Student: The target is a bacterial toxin: MKYKFDYPEEKNLIIKATRGVGFEEIIEAIESGKVLDDIDHFNKRRYPNQRILIVSIKNKVYAVPYVIDKVRKVRFLKTIYPNRNLKKKYLKI

The starting minibinder is: SIREQIAEKKIELKKLKKEYQRVENQVKKAGYSTPAIDQLLINLESEIYPVETEIIDLALELAQ

The two are predicted to dock like this:
């Protein structure tokens, strides 16, 4: 997929303040090859059109839900959250 | 209304966090987990954080 990333700027500020990580850091990790997986959303009933990038930063694993916007040709990142149980699954520690 | 939607999502968020804590406490008391319990915790996290984000979205919409 060659689509660029986009994300909500105001929400990014709030996510940085509350979760200690921002979309810029996530995008940098993706472009550096730190994507562990790209999967369908775990809750397809609630989020039928969302996928999740599983991204490794240092010793943490983040879930990054996103949608594909074919009109704008972007992967629009919706949020970022840590998931320690995904860390166990993908890093086997 | 936007305020009503925020209030409804805060109630949902509180219920999800209580369930997460309940499951996590059971694992701590038992001293082990199972693949089924691990998947339940993943699913709960996958709902909790997006619901928090939906509240942020509504709050930003209300401010406009």
């Amino acid at each position: 997929m060659k689509y660029k990333f986009d994300y909500p700027e105001e929400k990014n500020l709030i996510i940085k303040a509350t979760r200690g990580v921002g979309f810029e850091e996530i995008i940098e990790a993706i472009e550096s090859g730190k994507v562990l997986d790209d999967i369908d959303h775990f809750n397809k009933r609630r989020y039928p059109n969302q996928r999740i990038l599983i991204v490794s930063i240092k010793n943490k694993v983040y879930a990054v839900p996103y949608v594909i916007d074919k009109v704008r040709k972007v992967r629009f990142l919706k949020t970022i959250y840590p998931n320690r149980n995904l860390k166990k699954k993908y890093l086997k520690i | 209304s936007i305020r009503e939607q925020i209030a409804e999502k805060k109630i949902e968020l509180k219920k999800l966090k209580k369930e997460y804590q309940r499951v996590e406490n059971q694992v701590k008391k038992a001293g082990y987990s199972t693949p089924a319990i691990d998947q339940l915790l993943i699913n709960l996290e996958s709902e909790i954080y997006p619901v928090e984000t939906e509240i942020i979205d509504l709050a930003l919409e209300l401010a406009q």

Tutor: Every structure and binding outcome here is predicted, and none comes from a measurement.

Student: What does the binder replacement Glu52Asp do?

Tutor: The starting design, our reference, has no reliable placement on the target, so Glu52 in helix 2 has no assignable contacts. Predicted binding stays about the same. Asp52 forms a salt bridge with target Arg19, but the replacement is not kept.

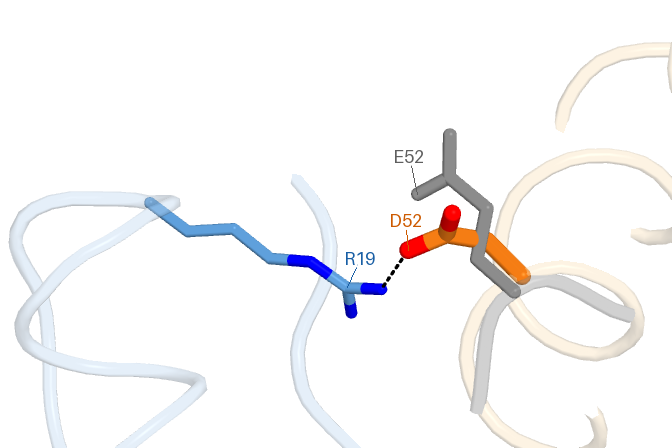
Glu52Asp beside target Arg19, with the old side chain gray, the new one orange and target residues blue. Throughout, dashed lines are the polar contacts of just the one model drawn; only those that persist from model to model count as bonds in the text.

Student: What about Lys15Gln, in helix 1?

Tutor: Lys15 has no known partner either. By the model, this candidate is about as likely to bind. Its placement remains uncertain, and the reference stays.

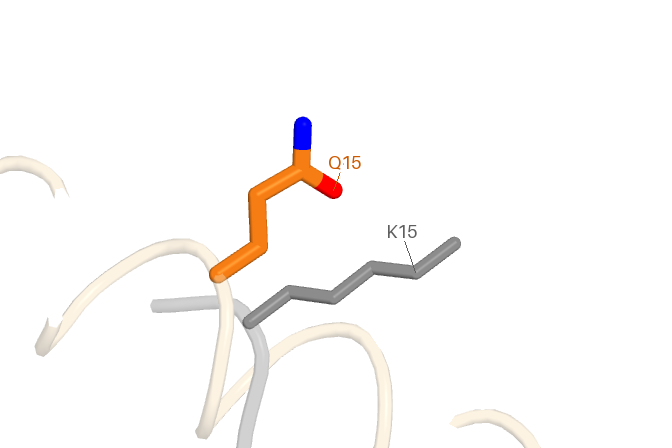
Lys15Gln, with no target residue near enough to draw.

Student: And Glu45Asp, in helix 2?

Tutor: Glu45's contacts are undefined, and predicted binding is essentially unchanged. Asp45 rests against target Asn83 and hydrogen-bonds to it, apparently too little to displace the reference.

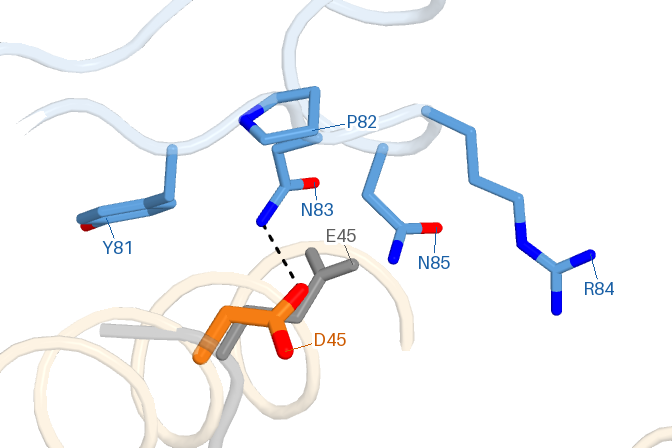
Glu45Asp with target residues Tyr81 through Asn85.

Student: How does Ile42Pro+Glu45Leu fare?

Tutor: Neither helix 2 residue has established contacts. The candidate is predicted to bind worse and still cannot be placed reliably. Proline may disturb the helix, or losing the acid may matter; the pair cannot separate these.

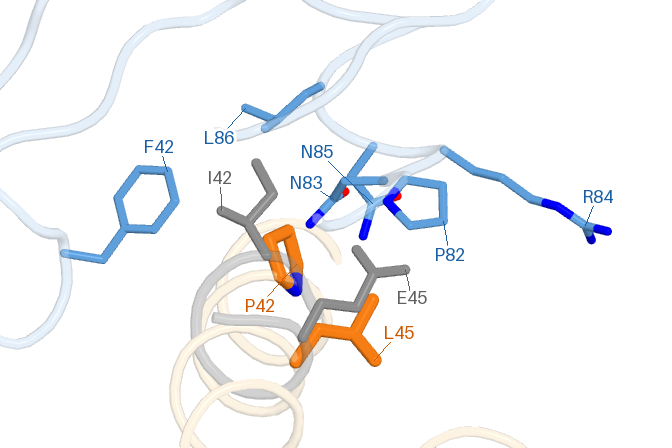
Ile42Pro+Glu45Leu with target Phe42 and Pro82 through Leu86.

Student: What happens with Ile37Thr?

Tutor: Ile37, early in helix 2, has no defined partner. Binding is about equally likely in the model, and the smaller, polar threonine leaves the docking unresolved.

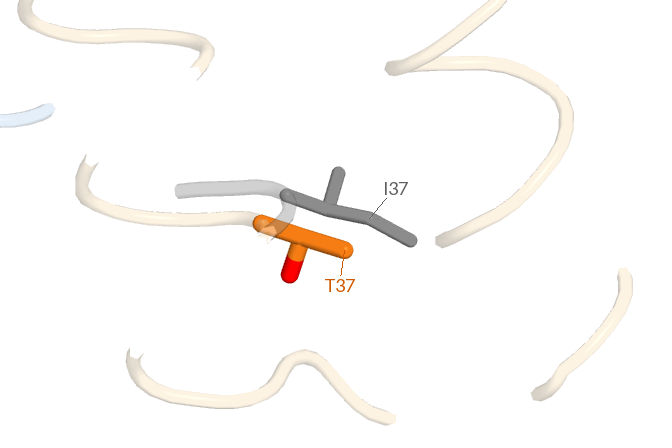
Ile37Thr, with no target residue within drawing range.

Student: And Glu12Asp+Ser46Lys?

Tutor: These sit in helices 1 and 2 respectively, with contacts unknown. The model makes this candidate less likely to bind. Without a trustworthy arrangement, contacts cannot explain why.

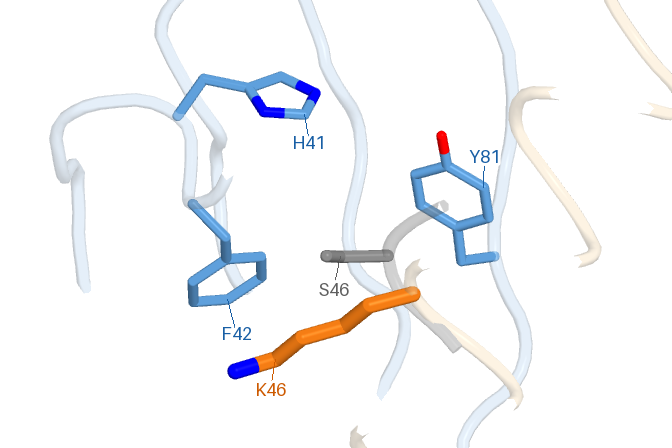
Ser46Lys with target His41, Phe42 and Tyr81.

Student: What does Glu24Ala do?

Tutor: Glu24 in helix 1 has no assignable contacts. Trimming it leaves predicted binding about level and the placement unsettled. The starting design remains the reference.

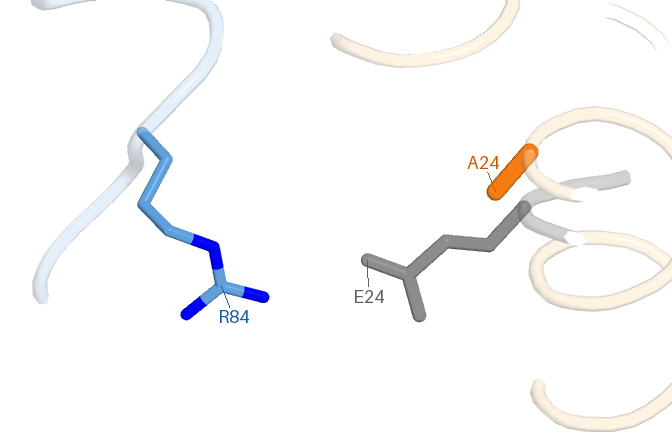
Glu24Ala with target Arg84.

Student: What about Asp57Glu?

Tutor: Asp57, late in helix 2, also has no defined partner. This candidate is predicted to bind better and becomes the reference. Glu57 lies against target Ile14, so its extra methylene may help this particular sequence settle on the target.

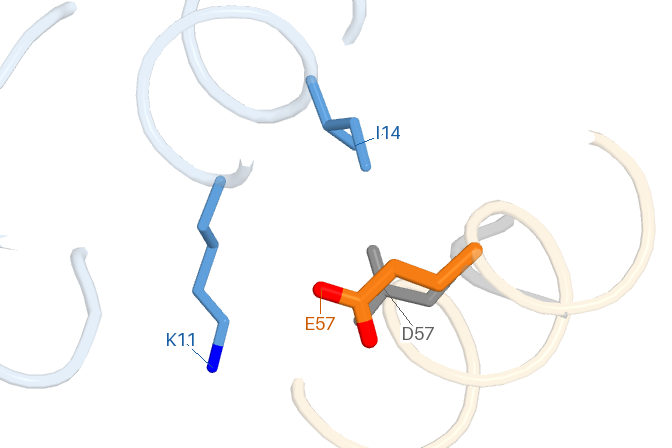
Asp57Glu with target Lys11 and Ile14, the old binder laid onto the new pose.

Student: And Glu12Leu?

Tutor: In the new reference, Glu12 forms a salt bridge with target Arg46. Predicted binding hardly moves, so glutamate stays. Leu12 makes no lasting target contact, which suggests the bridge is dispensable here.

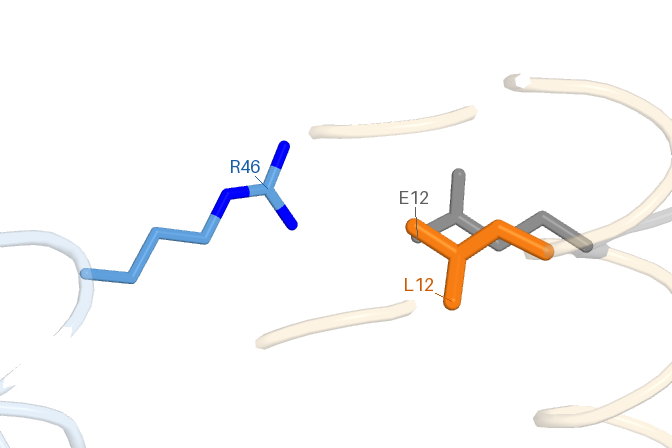
Glu12Leu with target Arg46.

Student: How does Pro50Leu fare?

Tutor: Pro50, within helix 2, only grazes target Tyr47. The candidate is predicted to bind far better, and Leu50 joins Glu57 in the reference. Leucine nestles against target Tyr47 and Tyr81. Binder Ser46 gains hydrogen bonds to target Tyr81 and Asn83, and binder Glu45 meets target Arg84, while binder Ile42 and Glu57 leave target Phe42 and Ile14 respectively. Leucine probably fills the aromatic patch better, and it restores the backbone NH that proline lacks, which may steady the helix.

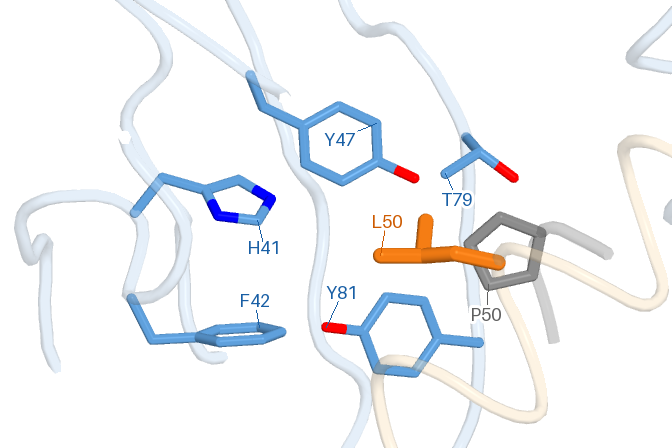
Pro50Leu with target His41, Phe42, Tyr47, Thr79 and Tyr81.

Student: What about its neighbour, Tyr49Arg?

Tutor: Tyr49 lies against target Arg19, Tyr81 and Pro82, with a backbone hydrogen bond to Arg19. By the model, the candidate is far less likely to bind, and it is dropped. The binder loses its reliable placement, plausibly because the ring's packing is gone and a positive charge now faces target Arg19.

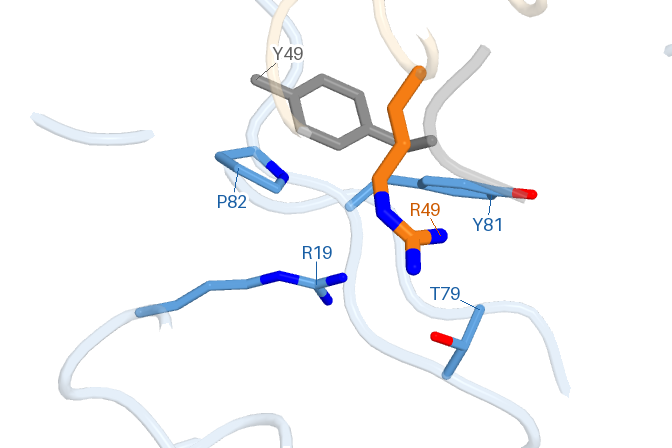
Tyr49Arg with target Arg19, Thr79, Tyr81 and Pro82.

Student: And Lys15Gln+Glu57Asp?

Tutor: Lys15 has no persistent target contact, while Glu57 now forms a salt bridge with target Lys11. The pair is predicted to bind better and becomes the reference. Gln15 also lacks a steady partner, and Asp57 keeps the bridge. Binder Glu52 gains a salt bridge with target Arg19, and binder Thr53 touches and hydrogen-bonds to target Thr79. The helix may sit more snugly, but neither replacement can take sole credit. With Leu50 present, the longer acid at 57 appears unnecessary.

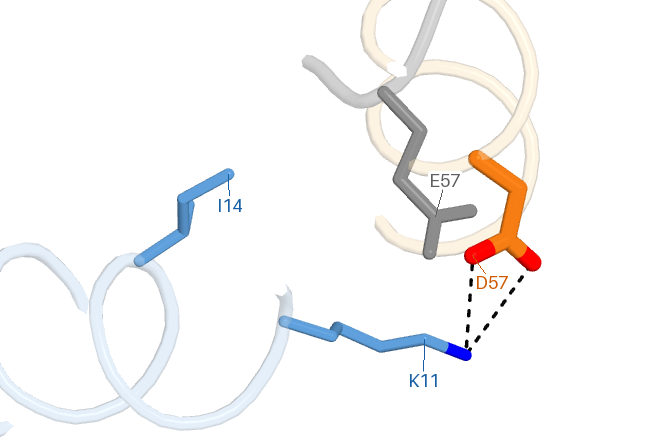
Glu57Asp with target Lys11 and Ile14.

Student: What does Ser46Leu do?

Tutor: Ser46 fits against target Phe42 and Tyr81 and hydrogen-bonds to Tyr81 and Asn83. Predicted binding is far worse, so serine stays. Leu46 touches both rings but loses the hydrogen bonds. Binder Asn43 and Glu47 leave target Phe42, and binder Glu12 loses its bridge. New contacts from binder Asp38 to target Lys88 and binder Leu50 to target Asn43 do not compensate. This spot seems to need a small hydroxyl-bearing side chain.

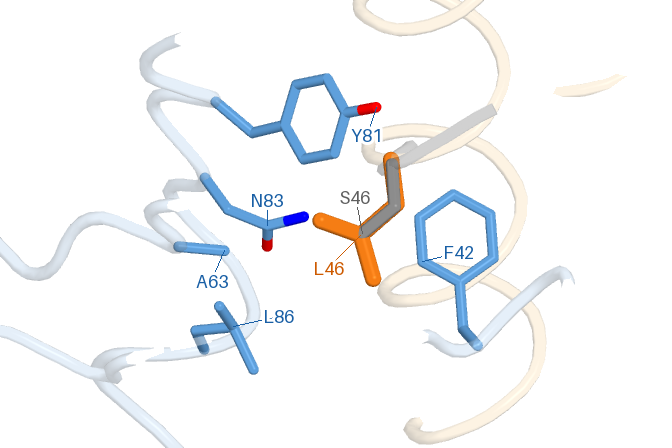
Ser46Leu with target Phe42, Ala63, Tyr81, Asn83 and Leu86.

Student: How about Leu50Phe?

Tutor: Leu50 sits among target Phe42, Tyr47 and Tyr81. The candidate is much less likely to bind in the model and is set aside. Phe50 keeps both tyrosines but trades target Phe42 for His41. Binder Glu47 shifts from target Phe42 to Asn43 and Arg46, binder Tyr49 loses its hydrogen bond to target Arg19, and binder Glu54 stops packing against target Tyr47. The rigid ring is probably too bulky, shifting its neighbours.

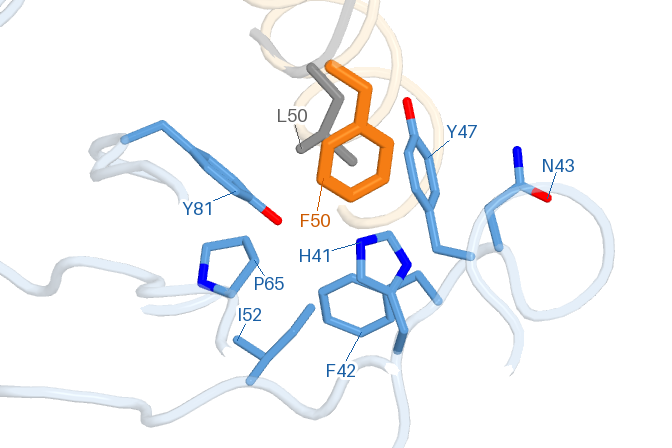
Leu50Phe with target residues including His41, Phe42, Tyr47 and Tyr81.

Student: And Glu24Asp?

Tutor: Glu24 makes no steady contact with the target. Predicted binding is about the same, and the reference holds. Asp24 finds no partner either, which, like the alanine earlier, suggests this position contributes little.

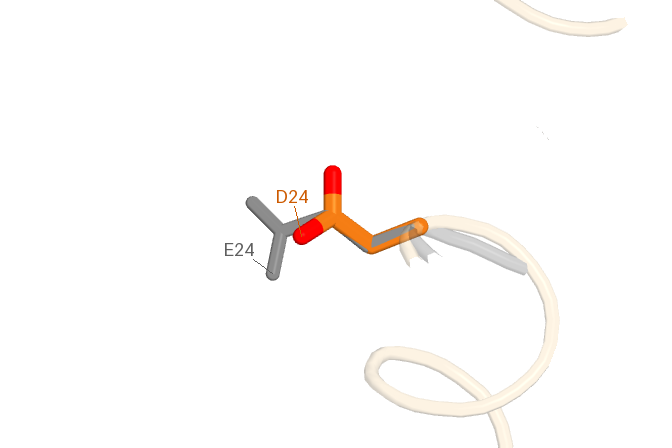
Glu24Asp, with no target residue close enough to show.

Student: What happens with Leu50Tyr+Glu54Ile?

Tutor: Leu50 occupies the aromatic patch. One turn along, Glu54 forms a salt bridge with target Arg46 and both touches and hydrogen-bonds to target Tyr47. This candidate is predicted to bind far worse and is not kept. Tyr50 contacts target Tyr47, Pro65 and Thr79 and hydrogen-bonds to target Gln50, giving up Phe42 and Tyr81. Ile54 merely brushes target Tyr47, and binder Glu47 leaves target Phe42 to pair with Arg46. An oversized ring, the lost acid or both could be responsible.

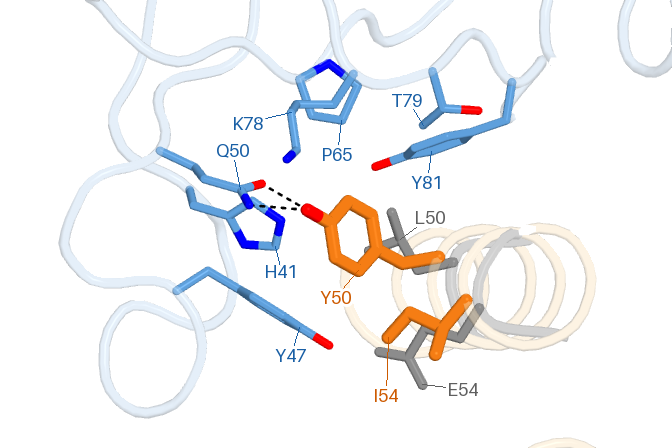
Leu50Tyr+Glu54Ile with target residues including Tyr47, Gln50, Pro65 and Thr79.

Student: And Ile56Tyr?

Tutor: Ile56 in helix 2 rests on target Ile14. The model makes the candidate less likely to bind, so isoleucine stays. Tyr56 still touches Ile14, and binder Glu47 gains a hydrogen bond to target Asn43. However, the binder loses Glu52's bridge to target Arg19, Thr53's hydrogen bond to target Thr79 and Leu60's contact with target Glu10. The larger ring may lever this end of the helix away.

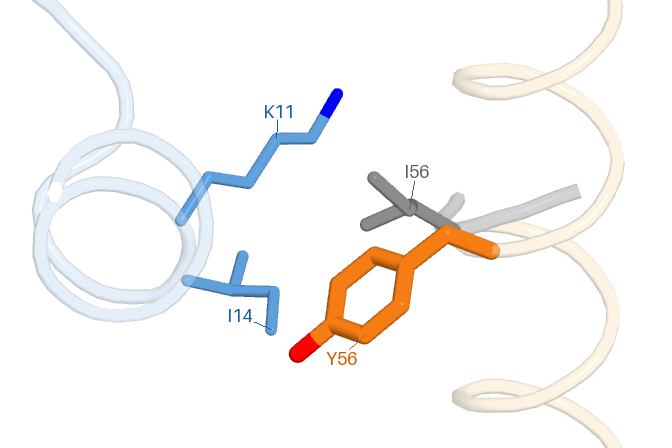
Ile56Tyr with target Lys11 and Ile14.

Student: Which design comes out best overall?

Tutor: The one carrying Lys15Gln+Pro50Leu, with position 57 back at its original aspartate. It has a confidently modelled interface and is predicted to bind far better than the start: SIREQIAEKKIELKQLKKEYQRVENQVKKAGYSTPAIDQLLINLESEIYLVETEIIDLALELAQ

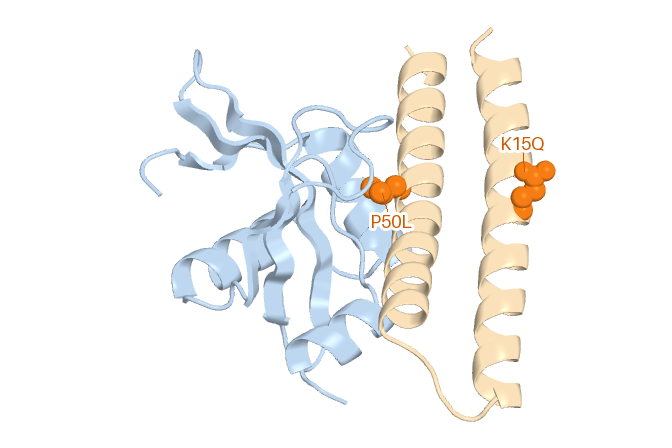
The final complex, with the target pale blue, the binder pale orange and side chains that differ from the start as orange spheres.

Student: So what does this target want from a binder?

Tutor: The predictions favor an interface carried by helix 2, with three central side chains: a medium-sized aliphatic Leu50 among target Phe42, Tyr47 and Tyr81; an aromatic Tyr49 against target Tyr81 and Pro82; and a small Ser46 hydrogen-bonding to target Tyr81 and Asn83. Further along, a compact hydrophobic Ile56 suits target Ile14.

Around them, binder acids meet the target's positive charges: Glu45 with Arg84, Glu52 with Arg19, Glu54 with Arg46 and Asp57 with Lys11, though no candidate isolates the worth of these bridges. Binder positions 12 and 24 tolerate the single replacements tried. The predictions argue against proline or an aromatic ring at 50, arginine at 49, leucine at 46 and tyrosine at 56.